Substitutions in a minibinder against 30S ribosomal protein S23

A tyrosine at the start of a helix marked the site on the target, bacterial 30S ribosomal protein S23, with hydrophobic side chains and several lysines and arginines nearby. The binder was a 67-residue minibinder that met this surface mainly through its second helix. All structures and changes in binding came from a computational assessment of predicted interfaces, and none was measured.

Target sequence: MEKKPIKTFEDLYVWTRAIELVQQVYLLTQGDKLSQDLGLCDQLRRASISISTNIAVGFERYSRREYINFLKIAKGSTAAVRSLLKVALEVGYIEQAECEELYNSAVKLSRMLAIQIQALNKSL

Starting binder sequence: SSAEERIAEYRRQARRIKRKLGRKFRRRAATSDGEESDRLFYESLELLNMLERLNRDHDEFLRRLRQ

Computed backbone of the complex, before any changes:
Amino acid sequence: MEKKPIKTFEDLYVWTRAIELVQQVYLLTQGDKLSQDLGLCDQLRRASISISTNIAVGFERYSRREYINFLKIAKGSTAAVRSLLKVALEVGYIEQAECEELYNSAVKLSRMLAIQIQALNKSL
Amino acid sequence: SSAEERIAEYRRQARRIKRKLGRKFRRRAATSDGEESDRLFYESLELLNMLERLNRDHDEFLRRLRQ
């Protein structure tokens, strides 16, 4: 396994995984029924973008304490994505399988963020 | 037994990475040099990337076991 130095937030695997979730959200919000609710689409997209944005902002602070705080905010945004997906499901805009796929992706990202926050905190 | 060995190896490697993180943060707390502090922070992020790659490889291994 080759070592890859961290020079920018784009080198962070957690950031890359957040970007992948953003892409999935944007694809979902282009579906026939969901795309017609511009307000819900905007909320889903903003919540997903907030995940990657907070990781990037936290990295640029060059501080372990601030990085942890921004990772916590990013983790909160994964919950917003999950809640909004359930709204889209319950109002009939998306199918169960679509919802579960993206919901589980957001759960995995939330768990990745929790693991990193815990590892960073333990070293305090 | 091969699966058990791989799970045990994953746990050993994850624990080793976490101990290295603890050492780097303790060294960072002890230094008064801002450049050394920043370097140790970047090195800690490299360890977190390694941990995430290790976790992803382990999750893929577990997924293949369930097939």

Trial 1 made Asn49→Trp in the binder's second helix, where the asparagine hydrogen-bonded to the backbone of target Asp11 and Tyr13 and lay against Tyr13. The mutation severely compromised predicted affinity for the target. No reliable bound arrangement emerged. In the starting design, a bulky indole probably could not replace a small amide that paired with the backbone.

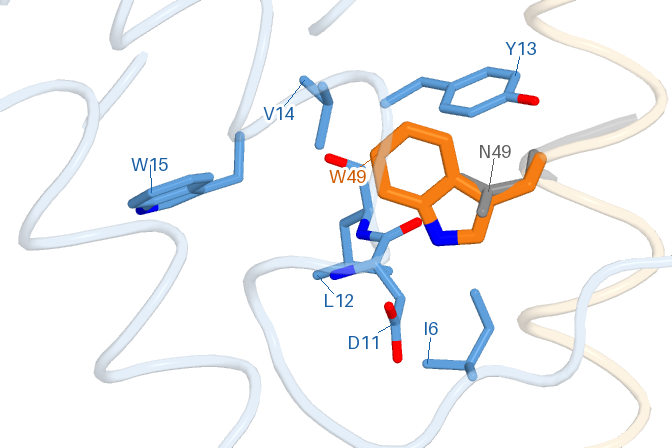
Asn49→Trp laid onto the earlier design's pose near target Asp11, Leu12 and Tyr13, with the old side chain gray, the new one orange and target residues blue. Each close-up shows one of several predicted models, with close polar atoms joined by dashes; only those that persist from model to model count as bonds in the text.

Trial 2 combined Arg28→Gln in the first helix with Leu45→Ile in the second. The arginine had hydrogen-bonded to the backbone of target Tyr62, and the leucine had nestled among target Ile6, Leu12, Phe59 and Tyr67. With this pair, predicted binding came out weaker than for the running best. The variant could not be placed with confidence, and either substitution could have been responsible.

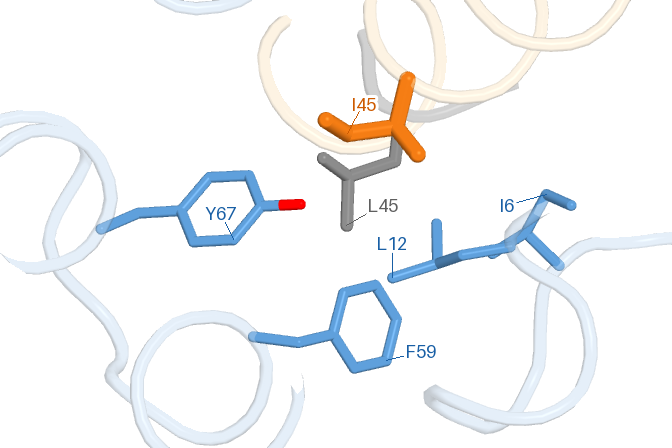
Leu45→Ile with target Ile6, Leu12, Phe59 and Tyr67.

Trial 3 tested Asn49→Tyr, again replacing the amide that bonded to the backbone of target Asp11 and Tyr13. For this binder, the substitution greatly hindered modelled binding. Its placement was uncertain, suggesting that the starting interface depended on those hydrogen bonds.

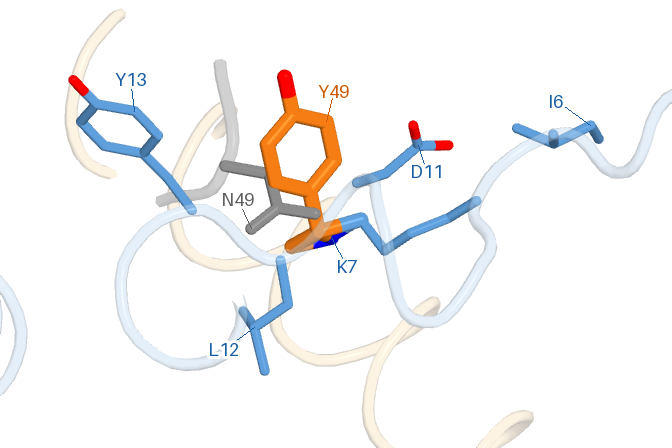
Asn49→Tyr with target Ile6, Lys7, Asp11, Leu12 and Tyr13.

Trial 4 made Arg56→Tyr in the second helix, where the arginine rested against target Arg17, one positive charge beside another. The mutation boosted predicted affinity and was carried forward. The tyrosine contacted target Tyr13, Arg17 and Met112 and hydrogen-bonded to Arg17. Binder Glu60 gained a salt bridge to target Lys108, although binder Tyr42 and Leu45 lost some packing. Exchanging repulsion for a ring that could both pack and hydrogen-bond likely explained the gain.

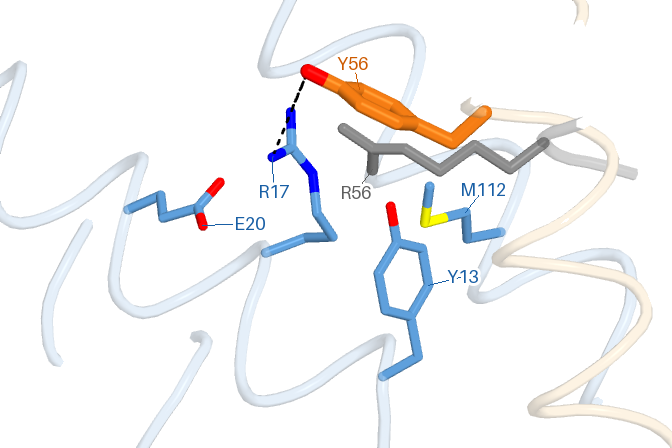
Arg56→Tyr with target Tyr13, Arg17, Glu20 and Met112.

Trial 5 made Phe25→Val in the first helix, whose phenyl ring by then lay against target Ala119 and Ser123. Computed binding came out far stronger than for the running best, and the substitution was kept. Valine retained both contacts and added target Lys122. Binder Arg28 and Ala29 engaged target Ser123, and binder Asp38 formed a salt bridge with target Arg64. A smaller side chain may have let the helix settle against the target's C-terminal end.

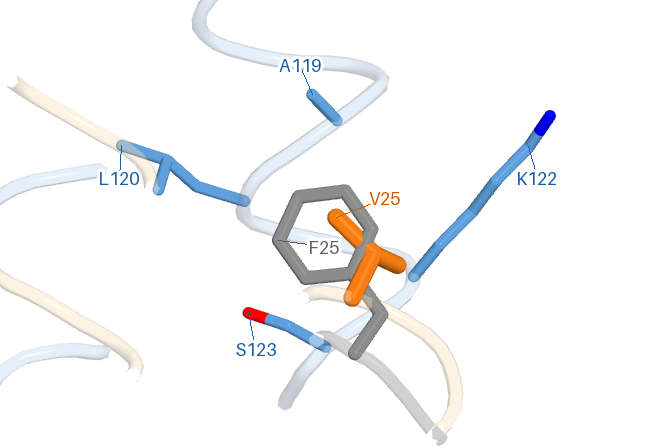
Phe25→Val with target Ala119, Leu120, Lys122 and Ser123.

Trial 6 tested Ser44→Ile in the second helix, where the serine only grazed target Leu120. The substitution helped predicted binding and joined the running best. Isoleucine merely brushed target Leu120 and Ser123, while binder Leu48 lost its contact with Leu120, so the contacts did not explain the improvement.

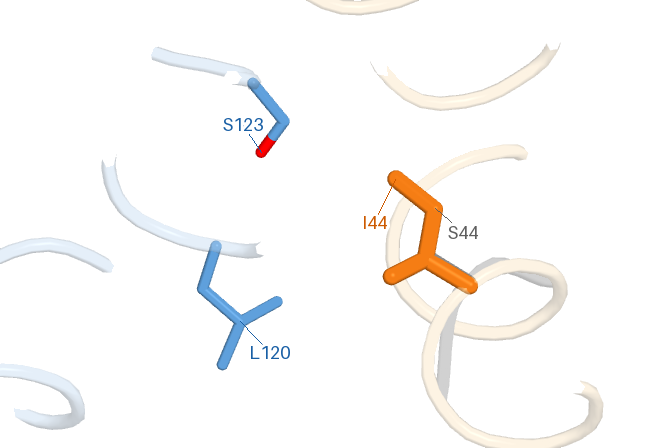
Ser44→Ile with target Leu120 and Ser123.

Trial 7 made Arg53→Glu, reversing the charge of a second-helix residue that touched target Met1 and Tyr13. The mutation spared predicted affinity but was not kept. Glutamate held only the Tyr13 contact, and binder Leu45 reached target Phe59. Charge seemed to matter little at this position.

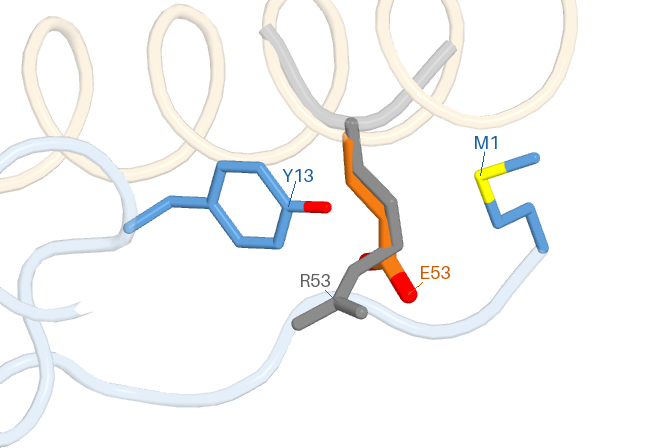
Arg53→Glu with target Met1 and Tyr13.

Trial 8 applied Asn49→Tyr to the updated running best, where the asparagine bonded to the backbone of target Asp11 and Tyr13 and touched Leu12 and Tyr13. Modelled binding came out about equal to the running best, and asparagine stayed. The tyrosine lay against target Ile6 and Tyr13 without the hydrogen bonds. The substitutions accepted since trial 3 may have made the interface less dependent on this anchor.

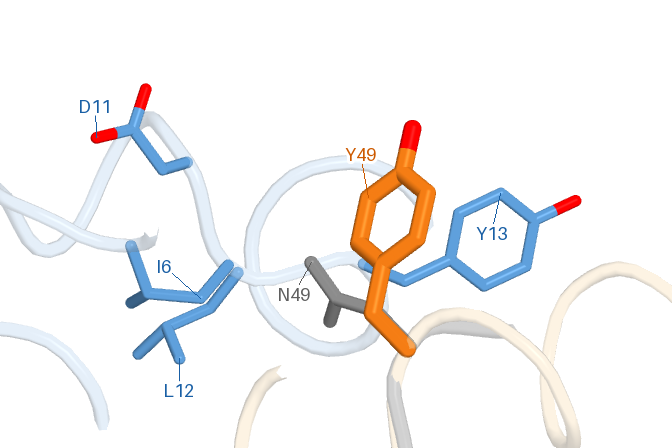
Asn49→Tyr with target Ile6, Asp11, Leu12 and Tyr13.

Trial 9 tested Val25→Ile, lengthening the side chain that met target Ala119, Lys122 and Ser123. For this binder, the substitution was predicted to be binding-neutral, and valine remained. Isoleucine touched the same residues, while binder Asp59 lost contact with target Lys108. The spot apparently had room for either compact branched side chain.

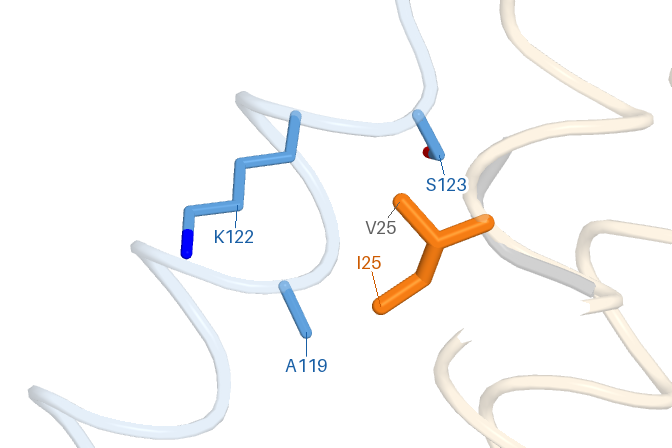
Val25→Ile with target Ala119, Lys122 and Ser123.

Trial 10 combined Arg28→Val and Arg53→Lys. Binder Arg28 had rested on target Ser123 and hydrogen-bonded to its backbone and side chain, while binder Arg53 had touched target Met1 and Tyr13. The mutations compromised predicted affinity and were dropped. Valine touched Ser123 without bonding to it, and lysine kept only Tyr13. Hydrogen bonds from binder Ala29 to target Ser123 and binder Tyr42 to target Arg64 also disappeared. A looser hold on Ser123 was a plausible cause, though neither substitution was tested alone.

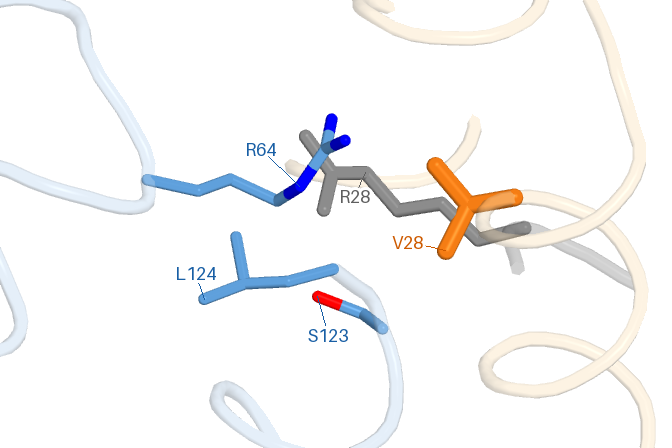
Arg28→Val with target Arg64, Ser123 and Leu124.

Trial 11 made Phe41→Ser in the second helix, where the ring sat among target Arg64, Tyr67 and Leu120. With serine, computed binding came out far weaker than for the running best. It scarcely reached Arg64 and Leu120, and binder Arg28 shifted from target Ser123 toward the like charge of Arg64. Losing the ring probably left a hydrophobic patch unfilled and unsettled the neighbouring helix.

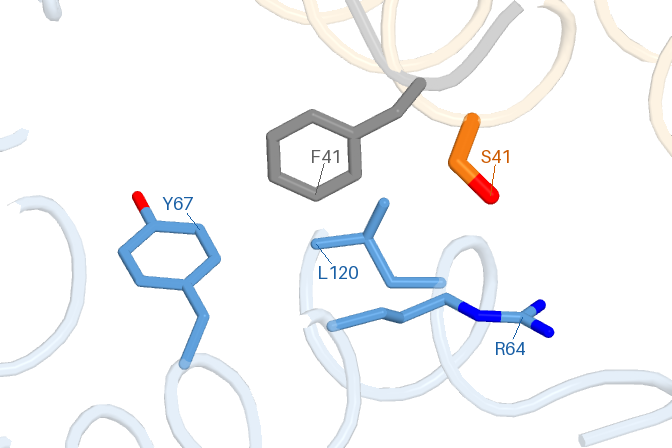
Phe41→Ser with target Arg64, Tyr67 and Leu120.

Trial 12 paired Leu48→Val and Glu52→Asp in the second helix. The leucine had touched target Gln116 and Ala119, and the glutamate had met target Tyr13, Met112 and Gln116, hydrogen-bonding to the last. The pair helped predicted binding, and both were carried forward. Valine contacted target Ile115 and Gln116, while aspartate kept Tyr13 and Met112. Binder Leu45 gained target Gln116, and binder Tyr56 gained target Lys108. Shorter side chains may have allowed a closer fit, but their contributions could not be separated.

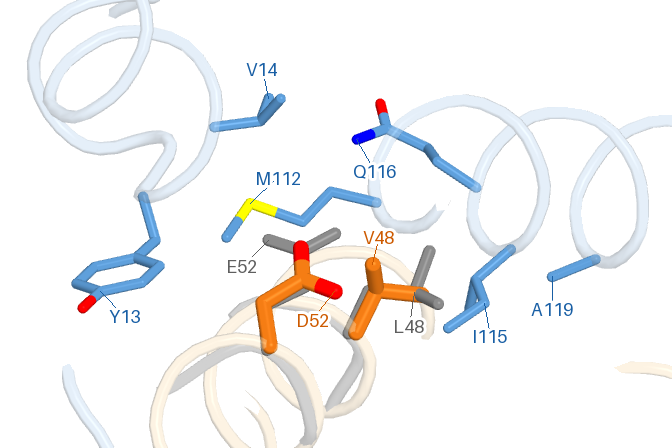
Leu48→Val and Glu52→Asp with target Tyr13, Met112, Ile115, Gln116 and Ala119.

Trial 13 tested Glu46→Ala at a second-helix position resting on target Pro5. The mutation left predicted affinity about the same and was not kept. Both the alanine and binder Met50 contacted target Lys3, suggesting that the target's N-terminal loop accepted alternative contacts.

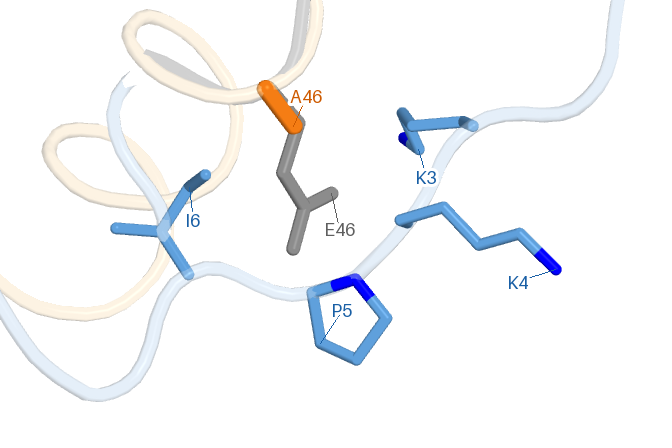
Glu46→Ala with target Lys3, Lys4, Pro5 and Ile6.

Trial 14 combined Ala29→Leu and Phe41→Tyr. The alanine, in the first helix, had touched target Ser123 and shared a backbone hydrogen bond with it, and the phenylalanine had met target Arg64, Tyr67 and Leu120. Modelled binding came out weaker than for the running best. Leucine lost the backbone bond, tyrosine lost the Tyr67 contact, and binder Tyr42 no longer bonded to target Arg64. Added bulk at either position could have disturbed the fit.

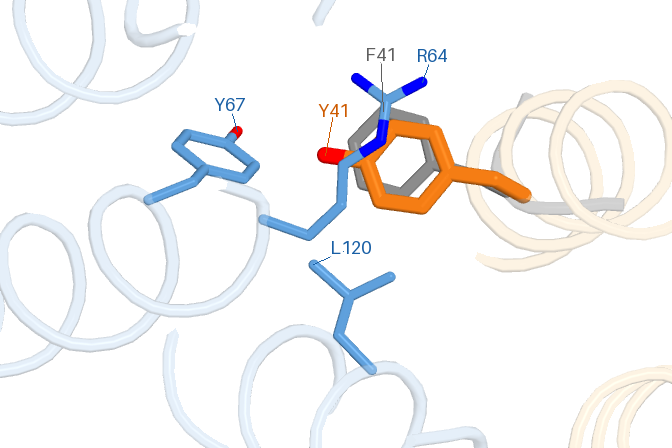
Phe41→Tyr with target Arg64, Tyr67 and Leu120.

Trial 15 made Phe41→Glu, putting an acid where the ring had touched target Arg64, Tyr67 and Leu120. For this binder, the substitution greatly hindered predicted binding. Glutamate formed a salt bridge with Arg64 but lost Tyr67 and Leu120, and binder Val25 parted from target Ala119 and Ser123. The charge pair apparently could not make up for the missing hydrophobic packing.

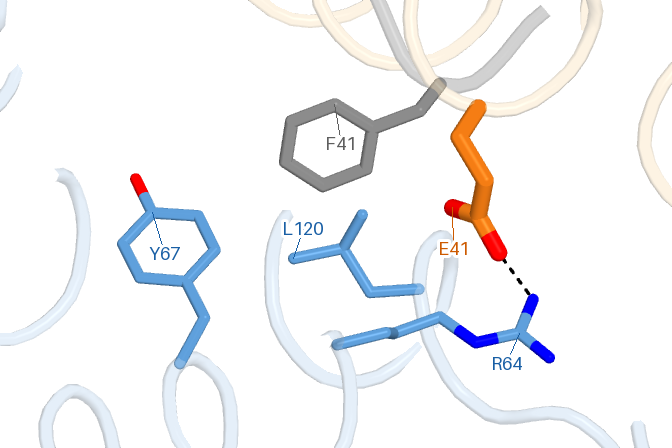
Phe41→Glu with target Arg64, Tyr67 and Leu120.

Trial 16 tested Arg53→Ile, where the arginine by then touched only target Tyr13. The mutation spared computed affinity, and arginine stayed. Isoleucine made the same contact, which suggested, as glutamate had, that quite different side chains could serve here.

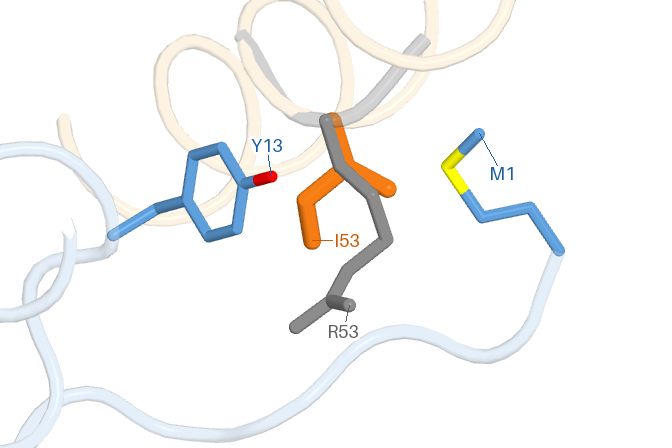
Arg53→Ile with target Met1 and Tyr13.

Trial 17 made Asp52→Leu, replacing the acid that lay against target Tyr13 and Met112. Predicted binding came out about equal to the running best, which was unchanged. Leucine added target Ile115, while binder Tyr56 and Asp59 lost their packing against target Lys108. These changes may have offset each other, and the negative charge appeared dispensable.

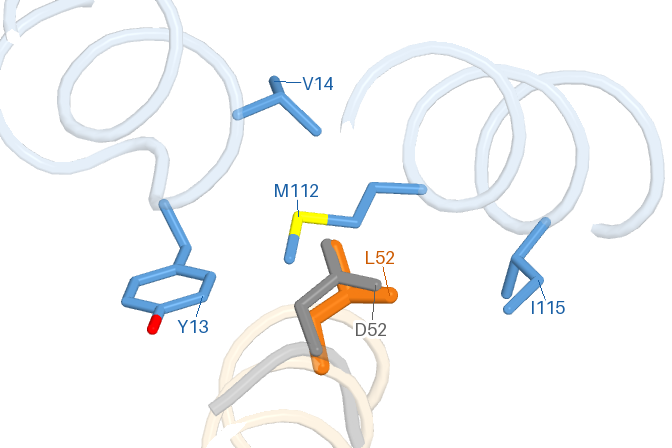
Asp52→Leu with target Tyr13, Val14, Met112 and Ile115.

Trial 18 tested Gln13→Phe in the binder's first helix, where the glutamine made only glancing contact with target Met1. The substitution was predicted to be binding-neutral and was not kept. The ring found no lasting partner on the target, probably because it lay outside the main interface.

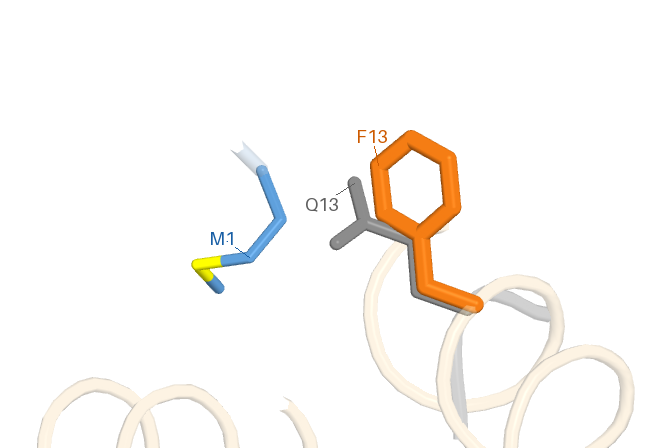
Binder Gln13→Phe with target Met1.

Trial 19 made Met50→Leu at a second-helix position touching target Met1. The mutation left modelled affinity essentially unchanged, and methionine stayed. Leucine contacted target Met1 and Glu2, but extra contact with a presumably mobile chain end seemed to add little.

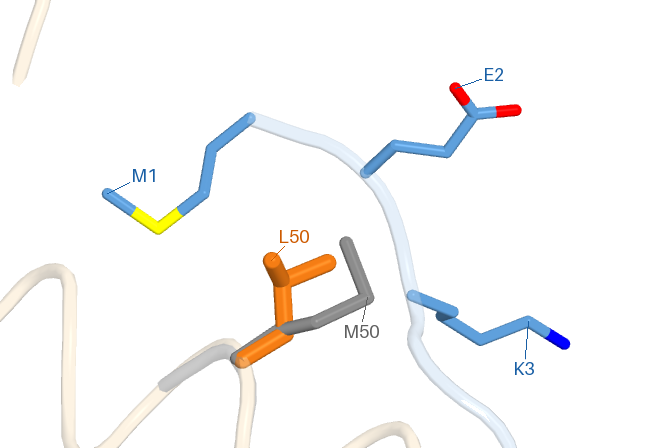
Met50→Leu with target Met1, Glu2 and Lys3.

The best design overall came from trial 12 and carried Phe25→Val, Ser44→Ile, Leu48→Val, Glu52→Asp and Arg56→Tyr. Its interface was modelled with confidence, and its predicted binding was far stronger than that of the start.

Final binder sequence: SSAEERIAEYRRQARRIKRKLGRKVRRRAATSDGEESDRLFYEILELVNMLDRLNYDHDEFLRRLRQ

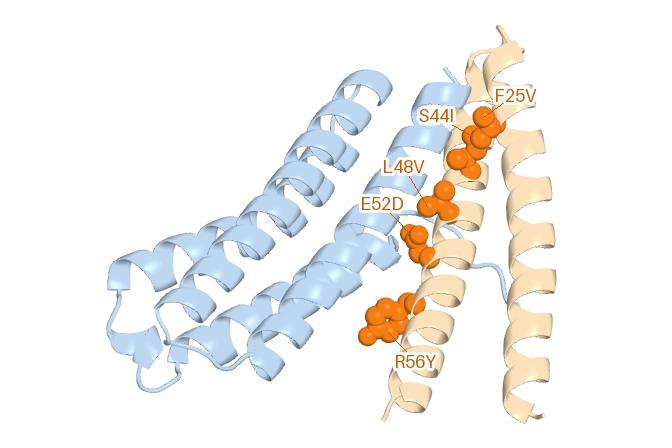
The whole final complex, with the target pale blue, the binder pale orange and the side chains that differ from the start as orange spheres.

The predictions favored a hydrophobic centre on the binder's second helix. Binder Phe41 covered target Arg64, Tyr67 and Leu120, and a small polar or acidic replacement was very costly. Binder Leu45 lay against target Ile6, Leu12, Gln116 and Leu120, though it was never varied alone. Isoleucine was preferred to serine at binder position 44 for unclear reasons, and Val48 and Asp52 were favored as a pair, with leucine serving equally at 52.

Around that centre, the predictions favored valine or isoleucine over phenylalanine at binder position 25. Binder Arg28 and Ala29 hydrogen-bonded to target Ser123, and paired substitutions that included either fared worse. Asparagine was the safest choice at binder position 49, where it bonded to the target backbone, since tyrosine was tolerated only after gains elsewhere. At binder position 56, tyrosine was preferred to an arginine that put a like charge beside target Arg17, while binder Asp38, Asp59 and Glu60 paired with target Arg64, Arg111 and Lys108, respectively. The single substitutions at binder positions 13, 46, 50 and 53 made little difference. The main things to avoid, on these predictions, were losing the ring at 41, a bulky aromatic at 25 and a positive charge at 56.